# Designing a minibinder against soybean glycinin G3

The target is a cupin type-1 domain of glycinin G3, a soybean seed storage protein: HNIGQTSSPDIFNPQAGSITTATSLDFPALSWLKLSAQFGSLRKNAMFVPHYNLNANSIIYALNGRALVQVVNCNGERVFDGELQEGQVLIVPQNFAVAARSQSDNFEYVSFKTNDRPSIGNLAGANSLLNALPEEVIQQTFNLRRQQAR

The starting binder has 85 residues: DLDIDWDDDDKKELKKALKEIKKLKKIKKDRAFLVGALPKGMSKKERKKKAAITIAQAYAVLQGDDDEDNIKKYVKVFAKILDKV

In silico complex, binder last:
Amino acid sequence: HNIGQTSSPDIFNPQAGSITTATSLDFPALSWLKLSAQFGSLRKNAMFVPHYNLNANSIIYALNGRALVQVVNCNGERVFDGELQEGQVLIVPQNFAVAARSQSDNFEYVSFKTNDRPSIGNLAGANSLLNALPEEVIQQTFNLRRQQAR
Amino acid sequence: DLDIDWDDDDKKELKKALKEIKKLKKIKKDRAFLVGALPKGMSKKERKKKAAITIAQAYAVLQGDDDEDNIKKYVKVFAKILDKV
Repeated sequence: HNIGQTSSPDIFNPQAGSITTATSLDFPALSWLKLSAQFGSLRKNAMFVPHYNLNANSIIYALNGRALVQVVNCNGERVFDGELQEGQVLIVPQNFAVAARSQSDNFEYVSFKTNDRPSIGNLAGANSLLNALPEEVIQQTFNLRRQQAR
Repeated sequence: DLDIDWDDDDKKELKKALKEIKKLKKIKKDRAFLVGALPKGMSKKERKKKAAITIAQAYAVLQGDDDEDNIKKYVKVFAKILDKV
């Protein structure tokens, strides 16, 4: 099974990558454990914009490649700032903001969220927790900087 | 294949993960945790097996479940999922 290949992705940008949610139709045990699984693929230098789970924790496993990851807690403090490499697991509590930038030709991960109906917030609504994030993080998401006239 | 064999290195990783997970339970909200060393020389299958243990332990902590039999069931679930990716 190649879940990321055959499903319509939740987010797709051919220059940046894709994000696809797997369901209990793909893995019945997800329903039993009240989980959802998010599969992501980021091309080099592509960024998953800062986001947070409203109703779940994330258990993130790096499948391939490596990425720089930042995690900011509910008080706006940076509580993780480092590289997530293939084979490593990162636990991100509910309401903590997380952003990732691929450092390899491709960075692939799976995120197991502890809710089978996860809800996320993102920078698109610009809340006070995420207003402190650097402008270049926003500009690099999905190659927005490449499309700007300079 | 869901049949997980526990060797001595697996038991050491379990004990280590349990200690770190206990710290997580005591530190209620201010941490994100990176877990799992990159095992050099391991096959992809072996890495996925160890990852399933780590993920199951993290899941158990987040659910407040310290029943070892339940955790073994969780390992089998995550191993099955990881085997398909």

The site is largely hydrophobic. The binder's strand makes backbone hydrogen bonds to target Val89 and Ile91. Its second helix lies across target Ile59, Tyr61 and Phe112, and its third reaches target Phe27, Leu33 and Leu35. Binder Arg47 forms a salt bridge with target Glu86.

All structures and effects on binding described here are computational predictions, not measurements. Each variant is compared with the parent sequence, the best design up to that point. Residues belong to the binder unless marked as the target's.

## 1. Positions 30 and 74

It would seem that glutamate in place of Asp30 and threonine in place of Tyr74 leave predicted affinity about where it was. Either acid at loop position 30 only grazes the target. Threonine gives up most of tyrosine's packing against target Leu33, apparently at little net cost. The parent sequence is retained.

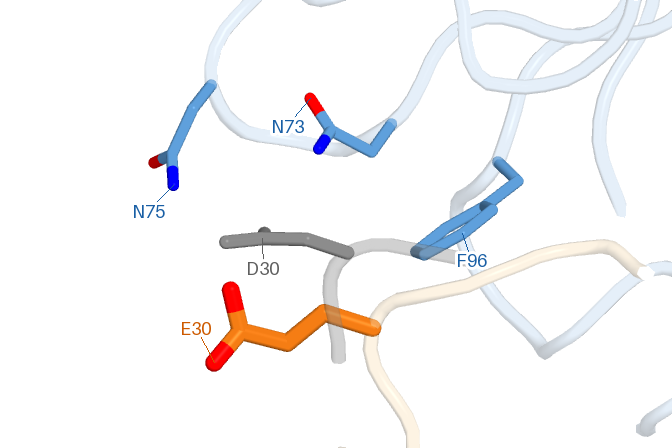
Glutamate (orange) in place of Asp30 (gray), with target Asn73, Asn75 and Phe96 (blue). Dashes in these pictures mark polar contacts in a single prediction; only those that persist from model to model count as bonds in the text.

## 2. Positions 33, 37, 39 and 84

Introduced into the parent sequence, leucines in place of Phe33, Ala37 and Pro39, with arginine in place of Lys84, produce a predicted gain in binding. Leu33 preserves the backbone bond to target Ile91, and Leu39 takes over from Leu38 against target Gly87. Arg84 adds a hydrogen bond to the backbone of target Asp26. Elsewhere, Ile21 and Leu24 meet target Ile91, and Leu82 meets target Phe112. Broader hydrophobic burial may explain the gain, though no edit can be singled out. All four are carried forward.

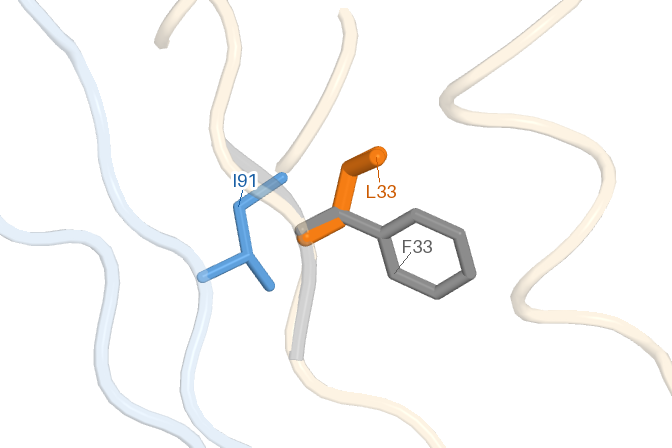
Leucine in place of Phe33, with target Ile91.

## 3. Positions 24, 29, 54 and 85

The variant with isoleucine in place of Leu24, serine in place of Lys29, alanine in place of Thr54 and leucine in place of Val85 is predicted to bind worse. Ala54 falls short of target Val89, while Leu85 trades target Phe39 and Leu63 for target Val110. Either change in packing could contribute. The edits are discarded.

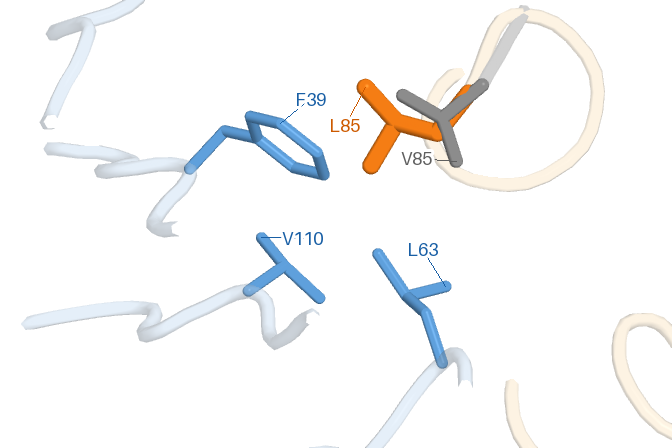
Leucine in place of Val85, with target Phe39, Leu63 and Val110.

## 4. Positions 35 and 81

Owing to tyrosine in place of Val35 and aspartate in place of Ile81, the modelled complex weakens greatly. Tyr35 maintains strand pairing and reaches target Ile91, which Ile21 and Leu24 leave. Asp81 hydrogen-bonds to the backbone of target Ala29 but loses target Phe112. Burying a carboxylate among nonpolar groups probably costs more than that bond repays. Neither edit is kept.

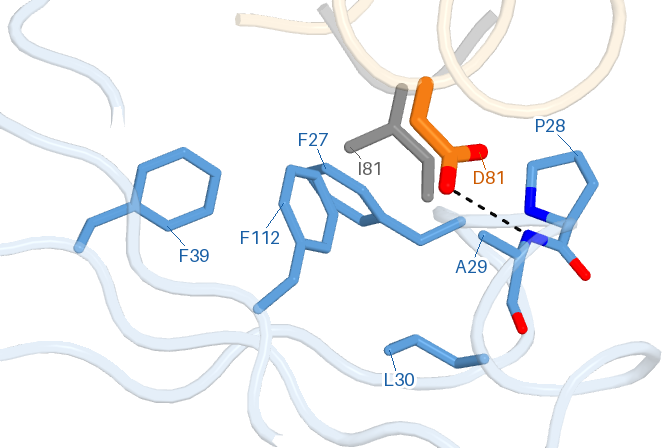
Aspartate in place of Ile81, with target residues including Phe27, Ala29 and Phe112.

## 5. Positions 35, 58, 82 and 84

With phenylalanine in place of Val35, tyrosine in place of Ala58, glutamine in place of Leu82 and alanine in place of Arg84, predicted binding at the interface is far worse. Tyr58 exchanges target Ile59 for target Val89, perhaps because a ring fits poorly where a methyl group sat. Polar Gln82 leaves target Phe112 for target Tyr61, and Ala84 loses the bond to target Asp26. The parent sequence stands.

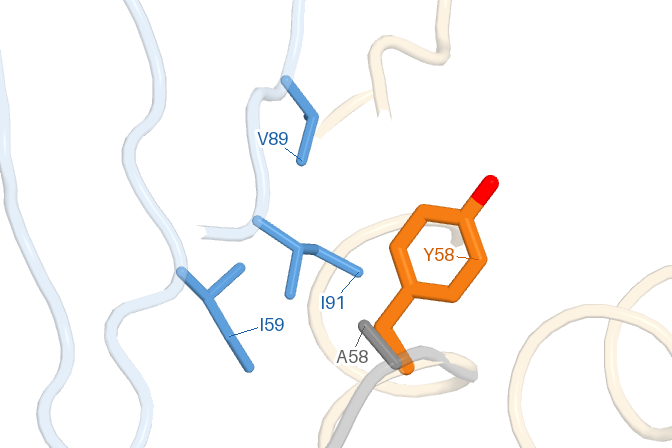
Tyrosine in place of Ala58, with target Ile59, Val89 and Ile91.

## 6. Positions 14, 33, 57 and 59

Combining isoleucines in place of Leu14 and Gln57 with phenylalanines in place of Leu33 and Tyr59 hurts predicted binding. Neither isoleucine engages the target. Phe59 packs more widely but, lacking a hydroxyl, loses the hydrogen bond to the backbone of target Leu33. Binder Phe33 loses its backbone bond to target Ile91, although phenylalanine makes that bond in the starting design, so context probably matters. The edits are dropped.

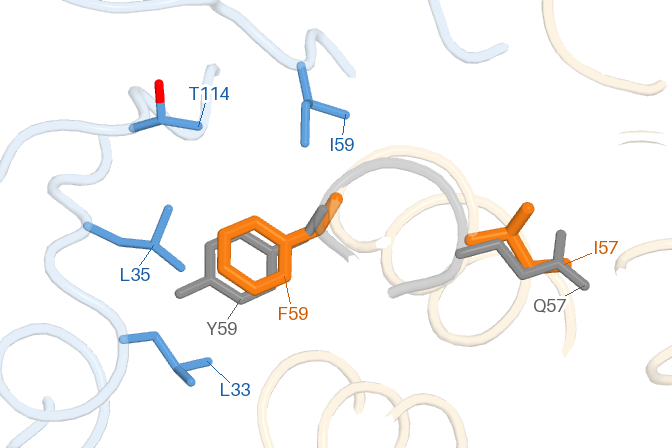
Phenylalanine in place of Tyr59 and isoleucine in place of Gln57, with target Leu33, Leu35, Ile59 and Thr114.

## 7. Positions 33, 51, 62 and 82

Tyrosines in place of Leu33 and Ala51, glutamine in place of Leu62 and serine in place of Leu82 would seem to leave predicted affinity much lower. Tyr51 extends its contacts and Gln62 hydrogen-bonds to target Asn57. However, Ser82 disengages, Ile55 leaves target Ile59, and Ile21 and Leu24 leave target Ile91. The lost hydrophobic packing plausibly outweighs the additions. No edit is kept.

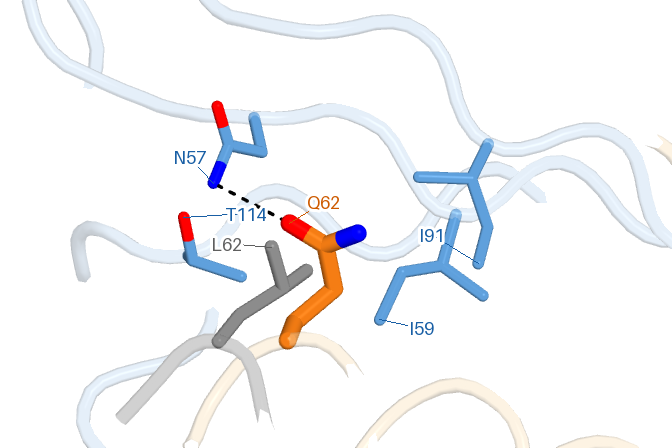
Glutamine in place of Leu62, with target Asn57, Ile59, Ile91 and Thr114.

## 8. Positions 32 and 82

Introduced together, tryptophan in place of Ala32 and tyrosine in place of Leu82 produce a large loss in predicted binding. Both rings find new partners but forfeit the old ones, target Val71 and Phe112 respectively. Ile21, Leu24 and Ile55 also lose packing, suggesting that the added bulk shifts the helices. The parent sequence is retained.

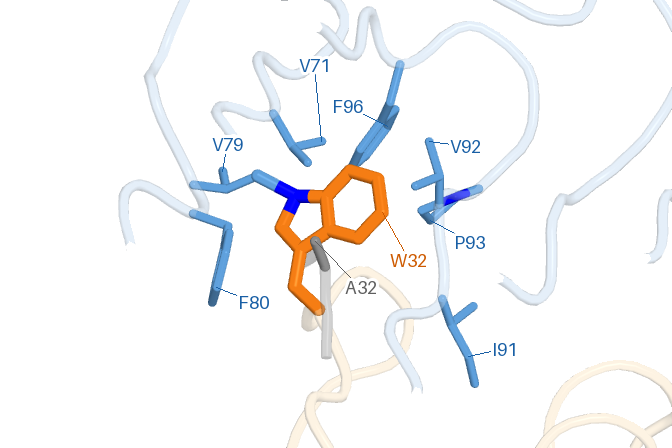
Tryptophan in place of Ala32, with target residues including Val71, Val79, Ile91 and Pro93.

## 9. Positions 31, 39, 78 and 81

The variant with methionine in place of Arg31, asparagine in place of Leu39 and tyrosines in place of Phe78 and Ile81 is expected to bind worse. Met31 stays peripheral and Tyr78 keeps the same partners, but Asn39 releases target Gly87. Tyr81 touches more of the target while Val85 loses target Phe39, possibly through crowding. The edits are discarded.

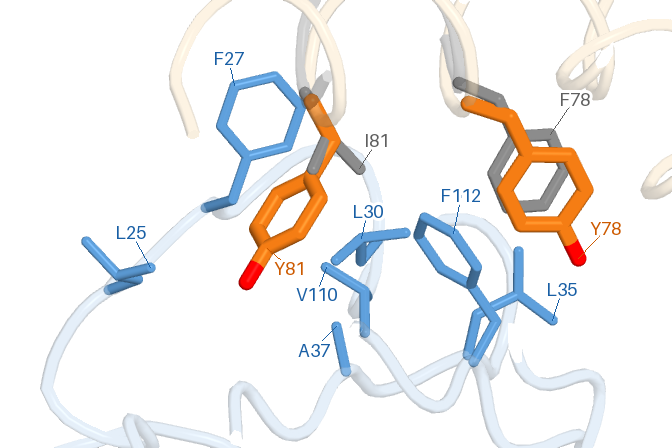
Tyrosines in place of Phe78 and Ile81, with target residues including Phe27, Leu35 and Phe112.

## 10. Positions 32 and 33

With tryptophan in place of Ala32 and serine in place of Leu33, the modelled complex weakens. Trp32 rests on target Pro93 instead of target Val71. Ser33 detaches, and the backbone bonds to target Ile91 and Val89 disappear. Serine favors strands less than large hydrophobic residues do, which may help explain the unpairing. Neither edit is kept.

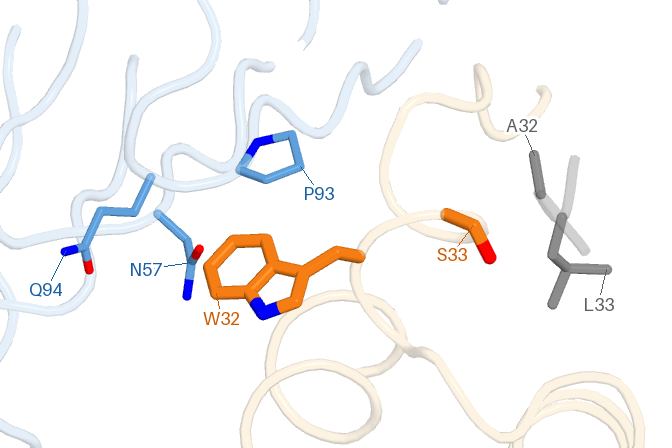
Tryptophan in place of Ala32 and serine in place of Leu33, with target Asn57, Pro93 and Gln94 and the old binder superimposed on the new pose.

## 11. Positions 24, 34, 58 and 74

For the variant with phenylalanine in place of Leu24, serine in place of Leu34, glycine in place of Ala58 and glutamate in place of Tyr74, computed binding is far worse. Ser34 retains target Phe80 but loses target Gln88 and Leu90, and Gly58 scarcely reaches target Ile59 and Ile91. Both truncations probably leave gaps. Phe24 also moves from target Ile91 to target Pro93, and Glu74 sets a charge against target Trp32 and Leu33. The parent sequence stands.

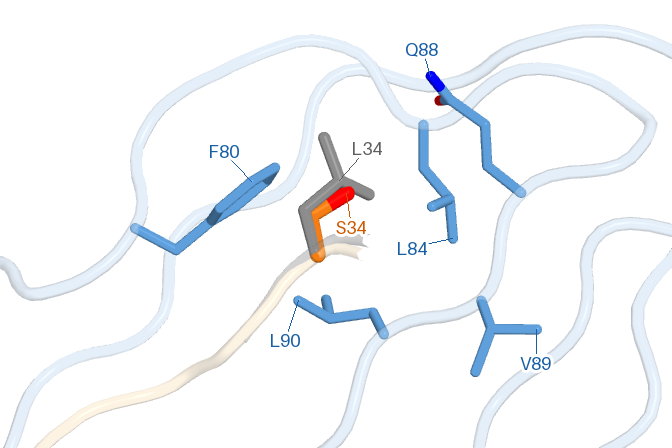
Serine in place of Leu34, with target residues including Phe80, Gln88 and Leu90.

## 12. Positions 30, 35, 36 and 48

Glycine in place of Asp30, isoleucine in place of Val35, aspartate in place of Gly36 and arginine in place of Lys48 together help predicted binding. Ile35 keeps the backbone bond to target Val89. Asp36 hydrogen-bonds to target Gln88, which glycine only brushed. Neighboring Leu37 gains a backbone bond to target Gly87 and packs against target Tyr61.

Positions 30 and 48 make little or no contact, so extended strand pairing is a likely explanation, apparently outweighing the contacts lost by Thr54 and Arg84. All four edits enter the parent sequence.

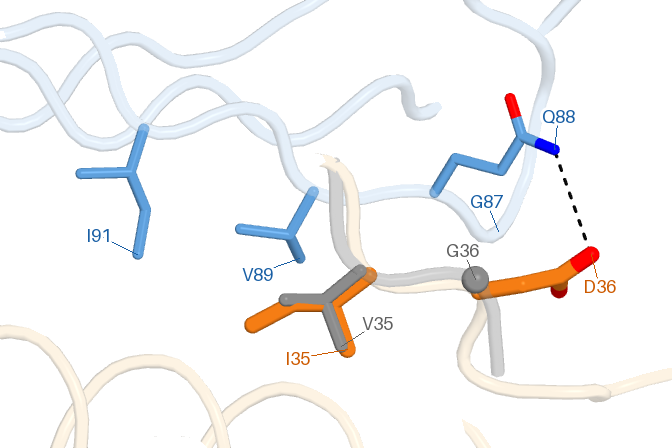
Isoleucine in place of Val35 and aspartate in place of Gly36, with target Gly87, Gln88, Val89 and Ile91.

## 13. Positions 28 and 46

It would seem that leucine in place of Lys28 and lysine in place of Glu46 leave predicted affinity higher. Where Lys28 had no stable contact, leucine settles against target Ile91, matching one aliphatic surface with another. Position 46 stays off the interface, although an indirect effect of its charge reversal cannot be excluded. Both edits are carried forward.

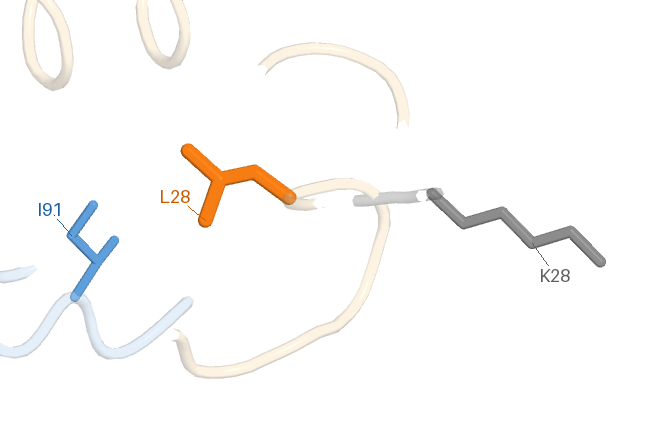
Leucine in place of Lys28, with target Ile91 and the old binder superimposed on the new pose.

## 14. Positions 28, 31, 78 and 80

Introduced into the parent sequence, glutamates in place of Leu28 and Arg31 and leucines in place of Phe78 and Lys80 produce a predicted loss in binding. Glu28, Ala58 and Leu62 all come away from target Ile91, and Leu78 no longer reaches target Leu35. New contacts, including Leu80 against target Phe27, apparently fail to compensate. The edits are dropped.

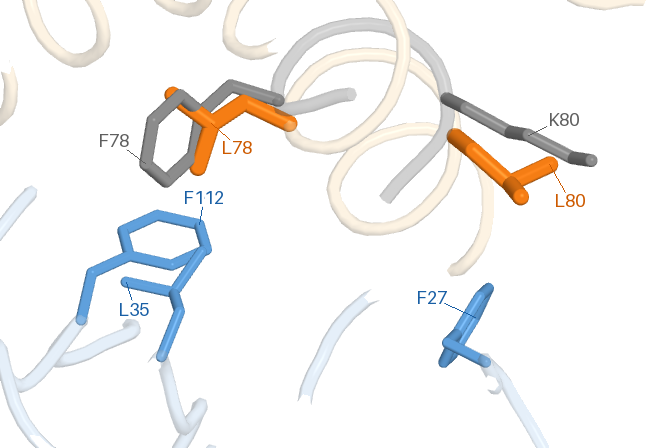
Leucines in place of Phe78 and Lys80, with target Phe27, Leu35 and Phe112.

## 15. Positions 33, 35, 51 and 74

The variant with isoleucine in place of Leu33, valine in place of Ile35, lysine in place of Ala51 and phenylalanine in place of Tyr74 is predicted to bind worse. Every edited position keeps its partners, but Leu37, Leu39 and Ile55 lose packing against target Tyr61, Gly87 and Ile59, respectively. The contacts do not reveal which edit is responsible. None is kept.

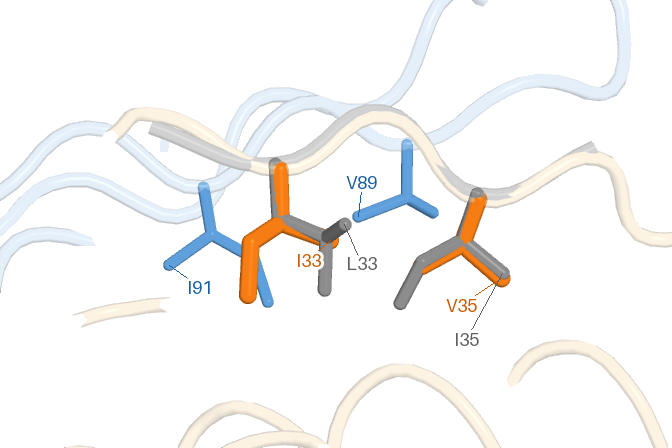
Isoleucine in place of Leu33 and valine in place of Ile35, with target Val89 and Ile91.

## 16. Positions 13, 35, 39 and 85

Owing to serine in place of Glu13, valine in place of Ile35, proline in place of Leu39 and isoleucine in place of Val85, the modelled complex weakens sharply. Ser13 lies off the interface, and Ile85 adds target Val110. However, Pro39 loses target Gly87, Asp36 its bond to target Gln88, and Leu37 and Leu28 their packing against target Tyr61 and Ile91. The reversions at 35 and 39 may unsettle the strand and adjoining loop. The edits are discarded.

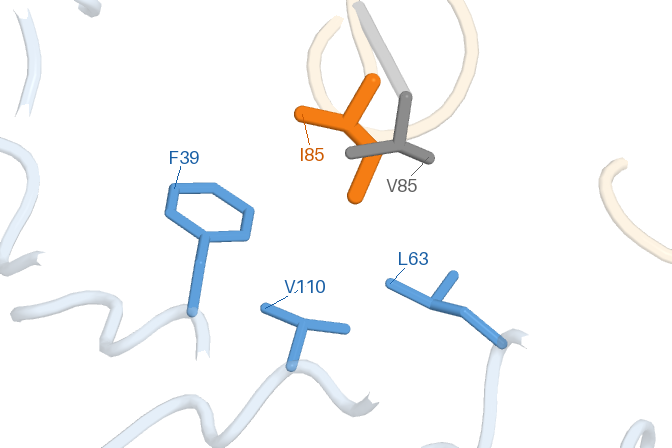
Isoleucine in place of Val85, with target Phe39, Leu63 and Val110.

## What the target asks of a binder

Variant 13 is the best design, with a confidently modelled interface and far better predicted binding than the start: DLDIDWDDDDKKELKKALKEIKKLKKILKGRALLIDLLLKGMSKKKRRKKAAITIAQAYAVLQGDDDEDNIKKYVKVFAKILDRV

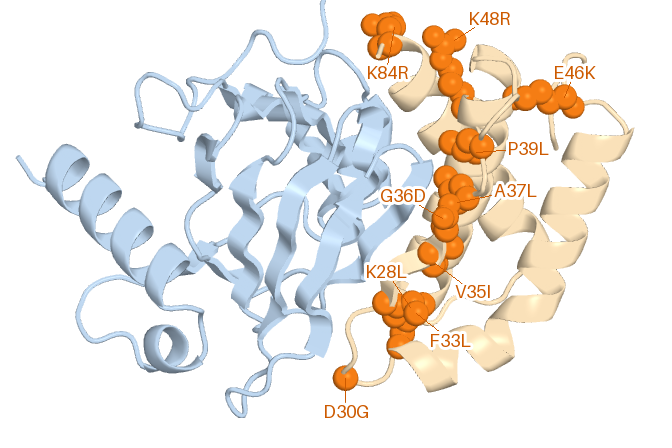
The final complex, with the target pale blue, the binder pale orange and side chains that differ from the start as orange spheres.

Because edits come in groups, preferences at single positions are inferences. The predictions favor a strand whose backbone pairs with target Ile91, Val89 and Gly87 through Leu33, Ile35 and the adjoining Leu37. Leu34 supplies hydrophobic packing, Asp36 accepts a hydrogen bond from target Gln88, and leucines at 28 and 39 cover either end.

Along the helices, they favor small side chains at 51 and 58, aliphatic ones at 55, 62, 81 and 82, and phenylalanine at 78, with valine ending the chain at 85. Tyr59 offers a hydroxyl to the target backbone, and Arg47 a positive charge to target Glu86.

The predictions disfavor variants with polar replacements at 33, 34, 81 or 82, or with aromatic rings at 32, 35, 51, 58, 81 or 82. Extra contacts from a large side chain appear to be a poor trade when strand pairing or helix packing is lost elsewhere.